The target is a bacterial FMN-binding domain-containing protein.

Target sequence: MAAAATVLFAVADTCTAQVKMTKEEALETYFPAAQIERATAFLTDDQVHEIQQRSRSRVESHVLTYYMARKDGRFVGTAFFETQTVRTMPATYMVIVDPDTTIRAVEVMAFFEPEDYLPQSKWLGQFAAKGPADDLWLKRGIQNISGASLTAQALTEGVRRLLASYQIVVAPKVRS

Starting minibinder sequence: MYSREEILALAELLRRIQPRLSPEEQKKFTRVIGFMMFADDDEDGEEERRLAREFVARYGGQP

All structures and binding effects here are computed, and only experiments could confirm them.

Problem: How does E12→Q, in the binder's first helix, affect predicted binding?

Solution: Predicted binding is essentially unchanged. E12 rests against target A17 and hydrogen-bonds to its backbone, whereas glutamine only grazes target C15. Binder R15 also stops packing against target F112. These contacts seem dispensable, and the starting sequence remains the working design.

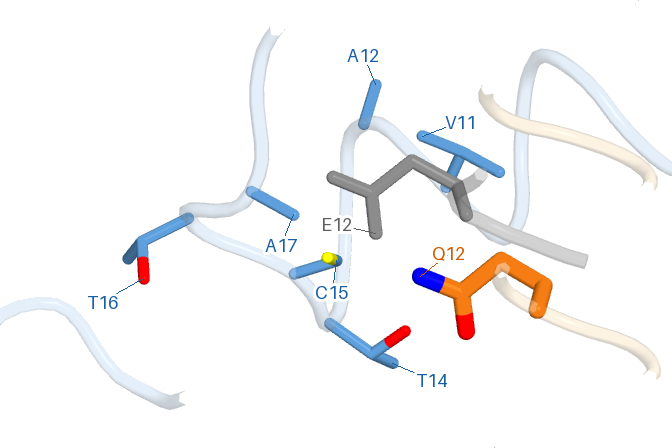
E12→Q near target C15, T16 and A17, with the old side chain in gray, the new one in orange and target residues in blue. In every panel, a dashed line is a polar contact in that particular model; the text goes by what most predictions agree on, which may be fewer bonds.

Problem: What follows from E6→R/E12→D, both in the first helix?

Solution: The pair is predicted to be harmless. Position 6 makes no lasting target contact with either charge. Aspartate, one carbon shorter than glutamate, loses the hold on target A17, while binder L14 replaces F29 against target M89 and P90. With nothing gained overall, neither mutation is kept.

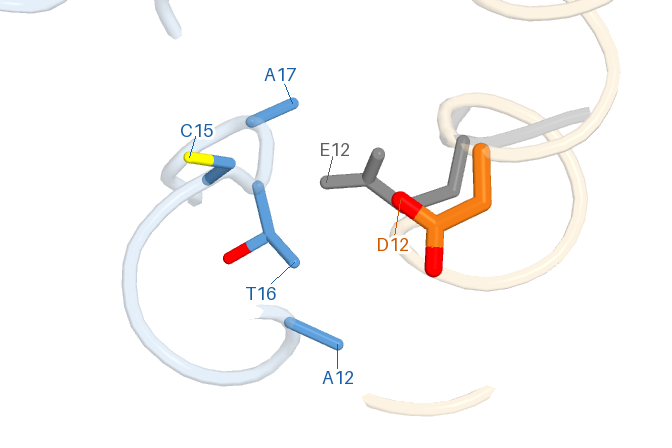
E12→D beside target C15, T16 and A17.

Problem: How does E6→K/V56→N, in the first and third helices, compare with the working design?

Solution: By the model, it is about as likely to bind. K6 stays off the target, and the polar asparagine gives up valine's contact with target A4. Binder R15 also loses its packing and hydrogen bond with target F112, at no apparent net cost. The working design stands.

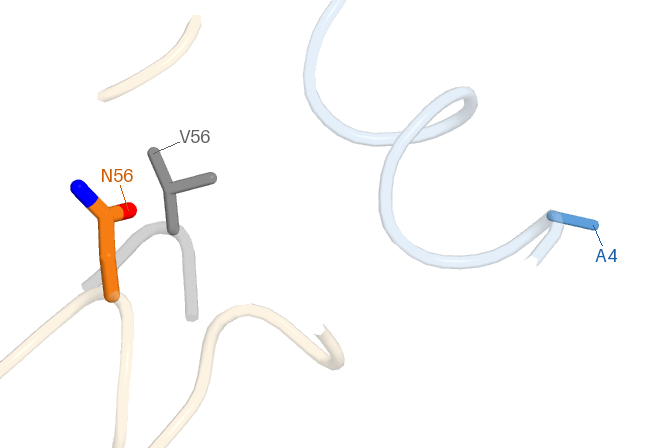
V56→N with target A4.

Problem: T30→L/V56→I puts larger nonpolar side chains in the second and third helices. What is the effect?

Solution: Predicted binding holds steady. T30 touches target T83 and hydrogen-bonds to target T85. Leucine has no hydroxyl for that bond but lies against target T83, Q84 and P90, so nonpolar packing may compensate. I56 loses the contact with target A4. The mutant is not carried forward.

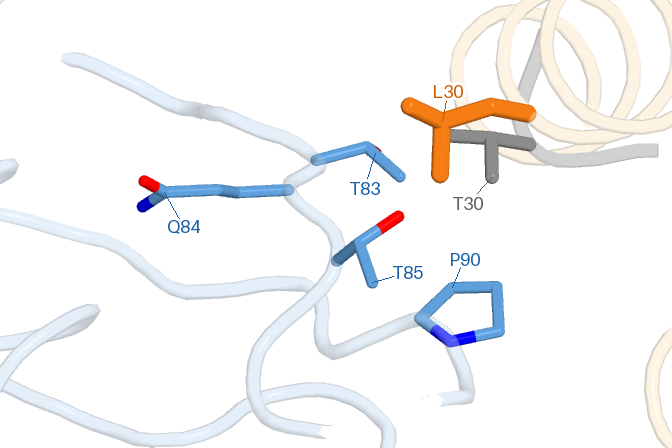
T30→L among target T83, Q84, T85 and P90.

Problem: What happens when R15→F exchanges a charge for an aromatic ring in the first helix?

Solution: The mutation is predicted to be harmless. Arginine contacts target M89, F112 and E113, hydrogen-bonding to the backbone of the last two. Phenylalanine keeps only target M89. Those bonds may add little, perhaps because water can satisfy the same groups. The working design retains R15.

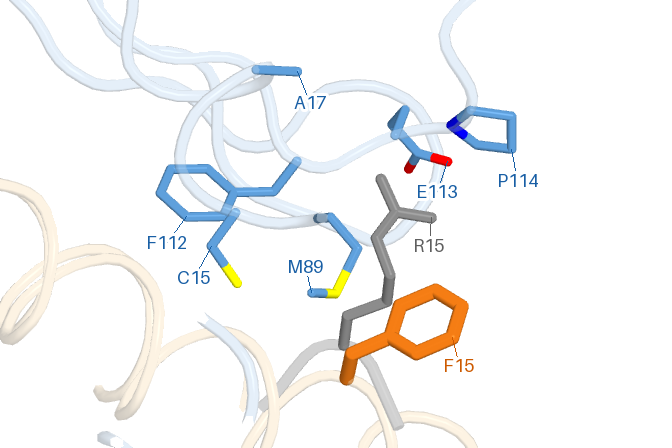
R15→F near target M89, F112 and E113.

Problem: Does E5→D/P63→F, in the first helix and at the C-terminus, alter predicted binding?

Solution: It is about unchanged. Neither position engages the target steadily, before or after. Binder L14 gains target M89 and P90 while binder R15 releases target F112, a shift already seen with unrelated mutations. Neither mutation is adopted.

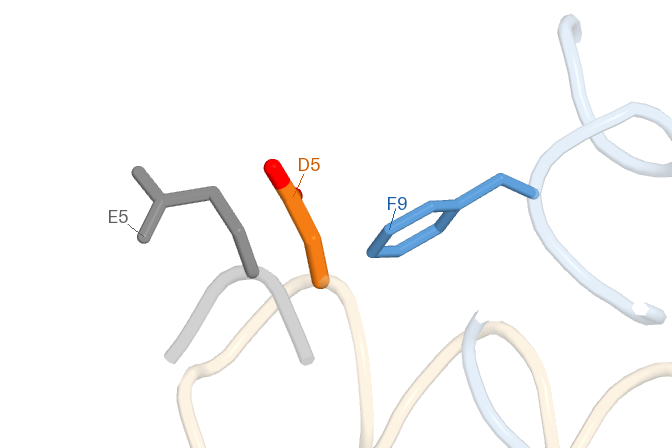
E5→D with target F9.

Problem: A11→K/F38→K places a lysine in each of the first two helices. How does this mutant fare?

Solution: It is less likely to bind, by the model. In the working design, A11 sits against target F112, and binder F38 lies on target F81, E82, T92 and M109. The mutant cannot be placed reliably on the target, so its contacts are unknown. Burying charge against these largely nonpolar surfaces is plausibly costly, though either lysine could be responsible. Both are dropped.

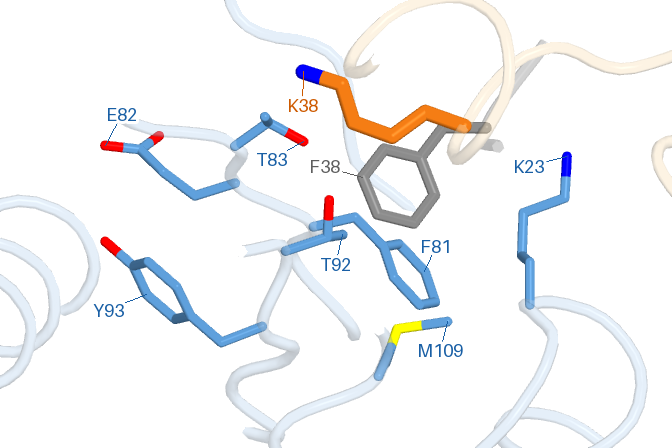
F38→K with target F81, E82, T92 and M109.

Problem: What does V56→L, in the third helix, do alone?

Solution: Predicted binding stays level. Leucine loses the contact with target A4, just as asparagine and isoleucine do, which suggests that this contact contributes little. The working design keeps valine.

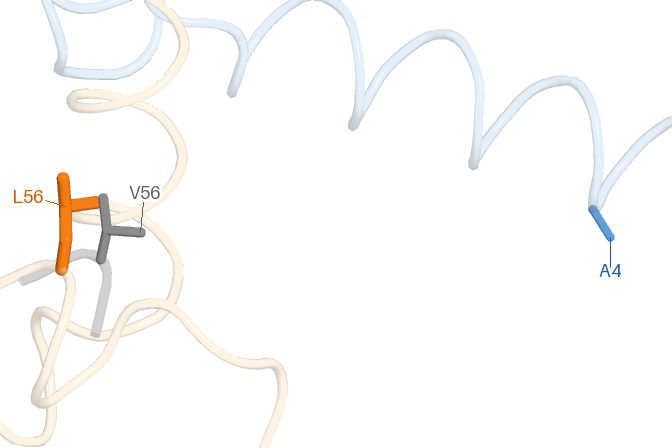
V56→L with target A4.

Problem: What comes of E6→L/R15→K in the first helix?

Solution: Together they are predicted to be harmless. L6 finds no regular partner on the target. K15 preserves the positive charge but none of arginine's contacts with target M89, F112 and E113, while binder L14 moves onto target M89 and P90. Arginine again looks optional here, but the working design stays as it is.

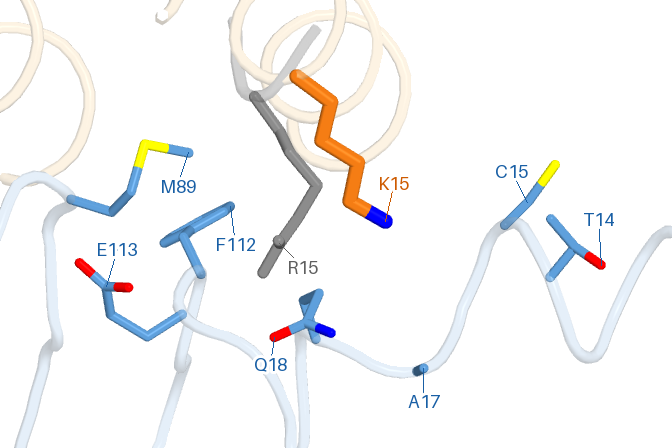
R15→K near target M89, F112 and E113.

Problem: How does the design respond to Q18→R, further along the first helix?

Solution: Predicted binding is improved. Glutamine leans on target M89, whereas the longer arginine reaches target T88 in the same loop, packing against it and hydrogen-bonding to its backbone. Binder L14 also replaces F29 at target M89 and P90, but that happens in neutral mutants too, so the new reach is the likelier explanation. Q18→R enters the working design.

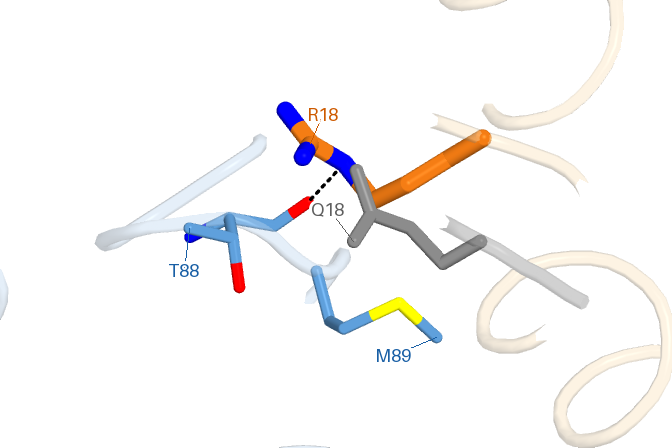
Q18→R beside target T88 and M89.

Problem: With R18 in place, what is the effect of F38→W/D40→I, in the second helix and the following loop?

Solution: The pair is predicted to be harmful. Of phenylalanine's partners, tryptophan retains only target F81. Binder D40 forms salt bridges with target K23 and R38 and a hydrogen bond with target Y67, and isoleucine loses them all. The bridge from binder D42 to target R38 also disappears. Losing this polar network is a plausible cause, though the bulkier ring may contribute. The mutant is set aside.

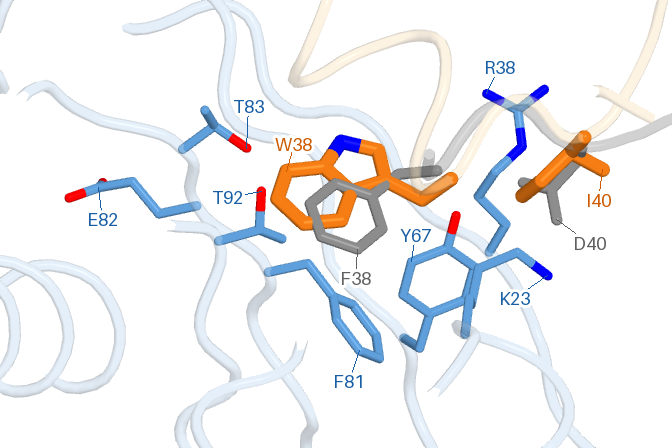
F38→W/D40→I with target K23, R38, Y67 and F81.

Problem: What does the model make of I7→T/T30→H, in the first and second helices?

Solution: Predicted binding is sharply reduced. In the working design, I7 touches target V19, and binder T30 now sits against target T83 and P90. No dependable complex emerges for the mutant. Threonine may weaken a hydrophobic contact, or histidine's polar ring may fit poorly, and the two effects cannot be separated. Neither mutation is kept.

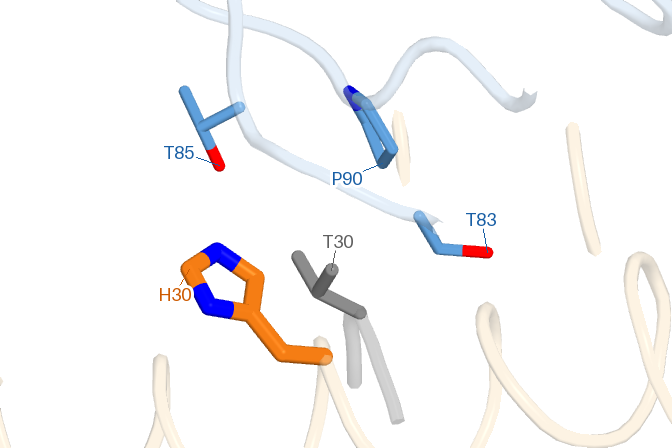
T30→H, overlaid on the working design's pose, near target T83, T85 and P90.

Problem: How does T30→S/D42→Y, in the second helix and the loop beyond it, turn out?

Solution: This mutant is far less likely to bind, by the model, and its position on the target is uncertain. Serine lacks a methyl group that may help threonine pack against target T83 and P90. Tyrosine cannot reproduce the salt bridge from binder D42 to target R38. Either loss could matter, and the working design stands.

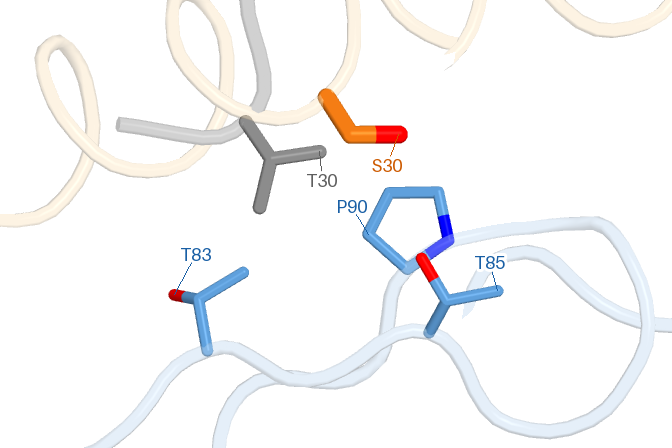
T30→S with target T83, T85 and P90.

Problem: I33→W/F38→Y enlarges two side chains in the second helix. What results?

Solution: The combination is predicted to be very harmful. Binder I33 fits against target P90 and F112, where tryptophan may be too bulky, and tyrosine adds a hydroxyl to the ring that faces target F81 and M109. Crowding is only an inference, because the model finds no trustworthy arrangement for the mutant. Both mutations are discarded.

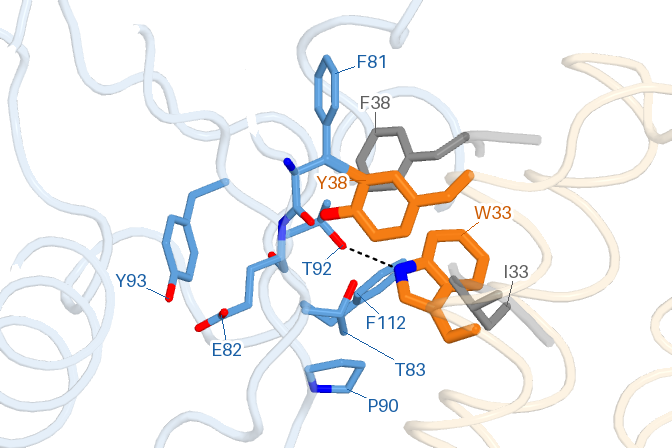
I33→W/F38→Y among target F81, P90, T92 and F112.

Problem: T30→V/F38→V puts two valines in the second helix. What results?

Solution: Predicted binding is greatly improved. V30 has threonine's shape with a methyl in place of the hydroxyl, and it adds target Q84 to the contacts with target T83 and P90. V38 packs only against target F81. Binder R18 loses its hydrogen bond to target T88, and binder E43 its salt bridge to target R38, so the contacts alone do not explain so large a gain. Compact nonpolar side chains may seat the helix better, but neither valine can be credited separately. Both join the working design.

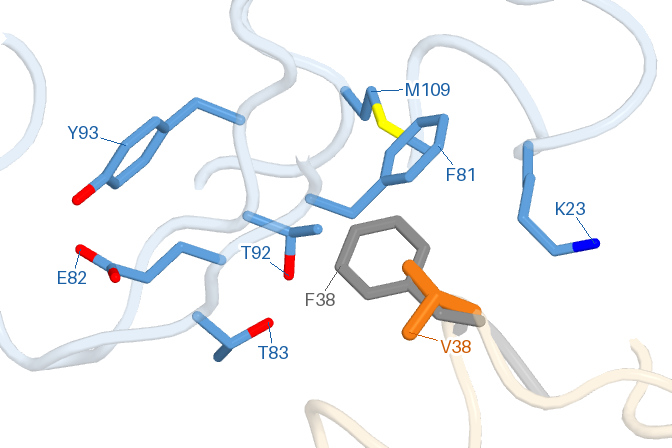
F38→V with target K23, F81, T92 and M109.

Problem: On this background, how does L14→M/D40→I, in the first helix and the loop after the second, fare?

Solution: By the model, it is much less likely to bind. Methionine preserves leucine's contacts with target M89 and P90. I40 touches target K23 and Y67 but cannot make aspartate's salt bridges or hydrogen bond, and binder E43 leaves target R38. Both mutants containing D40→I do worse, which points to the lost carboxylate, although that mutation is never tested alone. The working design keeps L14 and D40.

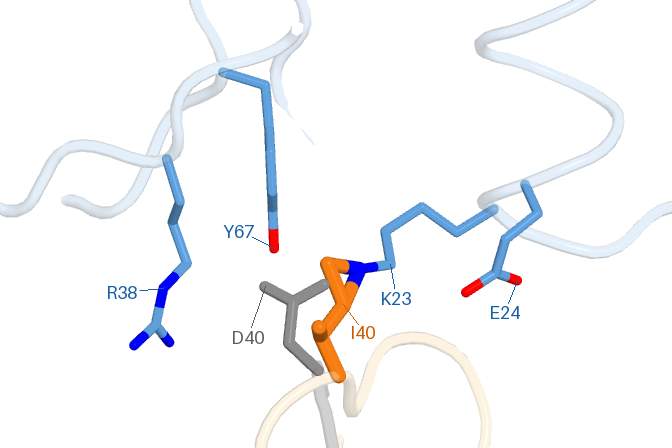
D40→I among target K23, E24, R38 and Y67.

Problem: What is the effect of L13→I/A52→Y, in the first and third helices?

Solution: The pair is predicted to be helpful. Neither position has a persistent target contact before or after, so the contacts offer no explanation. An indirect effect on how the binder's helices pack together is possible. Both mutations are carried forward.

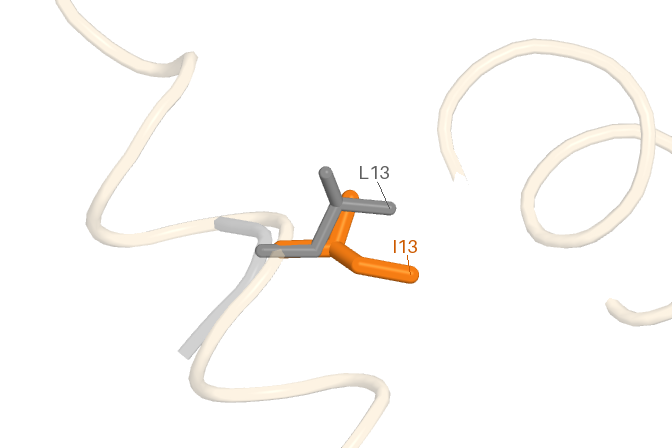
L13→I, with no target residue close enough to be drawn.

The best design overall carries L13→I/Q18→R/T30→V/F38→V/A52→Y. Its interface is modelled with confidence, and its predicted binding is greatly improved over the start.

Final sequence: MYSREEILALAEILRRIRPRLSPEEQKKFVRVIGFMMVADDDEDGEEERRLYREFVARYGGQP

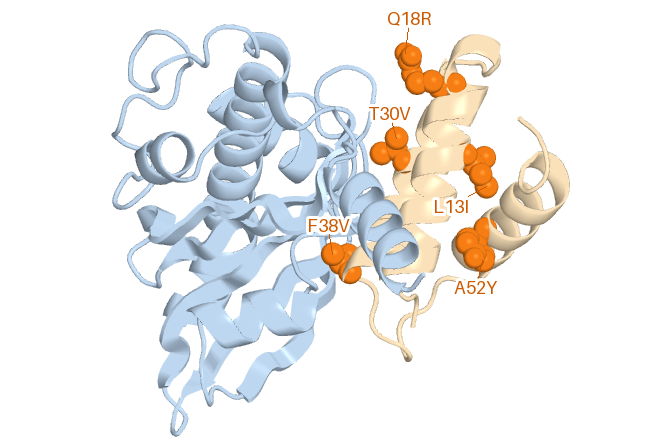
The final complex, with the target in pale blue, the binder in pale orange and side chains that differ from the start as orange spheres.

Against this target, the predictions favor a nonpolar face formed by two helices, with polar contacts at either end. In the first helix, binder I7, L8 and A11 cover the patch around target V19 and F112, and binder L14 meets target M89 and P90. In the second, binder I33 touches target F112, while binder M37 lies against target V19, T92, M109 and A110. Compact aliphatic side chains do best at binder positions 30 and 38, where valines, tested as a pair, face target T83, Q84 and P90 and target F81 respectively.

At one end, the model prefers arginine at binder position 18, a long hydrogen-bond donor that again reaches the backbone of target T88 in the final complex. At the other, it favors an acidic loop, with binder D40 engaging target K23, R38 and Y67, and binder D42 also pairing with target R38. Binder positions 6, 12, 15 and 56 tolerate varied side chains, and I13 with Y52 appears to help from outside the interface.

The predictions disfavor mutants that remove the acids at binder positions 40 or 42, put polar or charged groups at 7 or 11, use serine or histidine at 30, place lysine at 38, or put larger rings at 33 or 38. Each of these cautions rests on paired mutations, so the cost of any one alone remains an inference.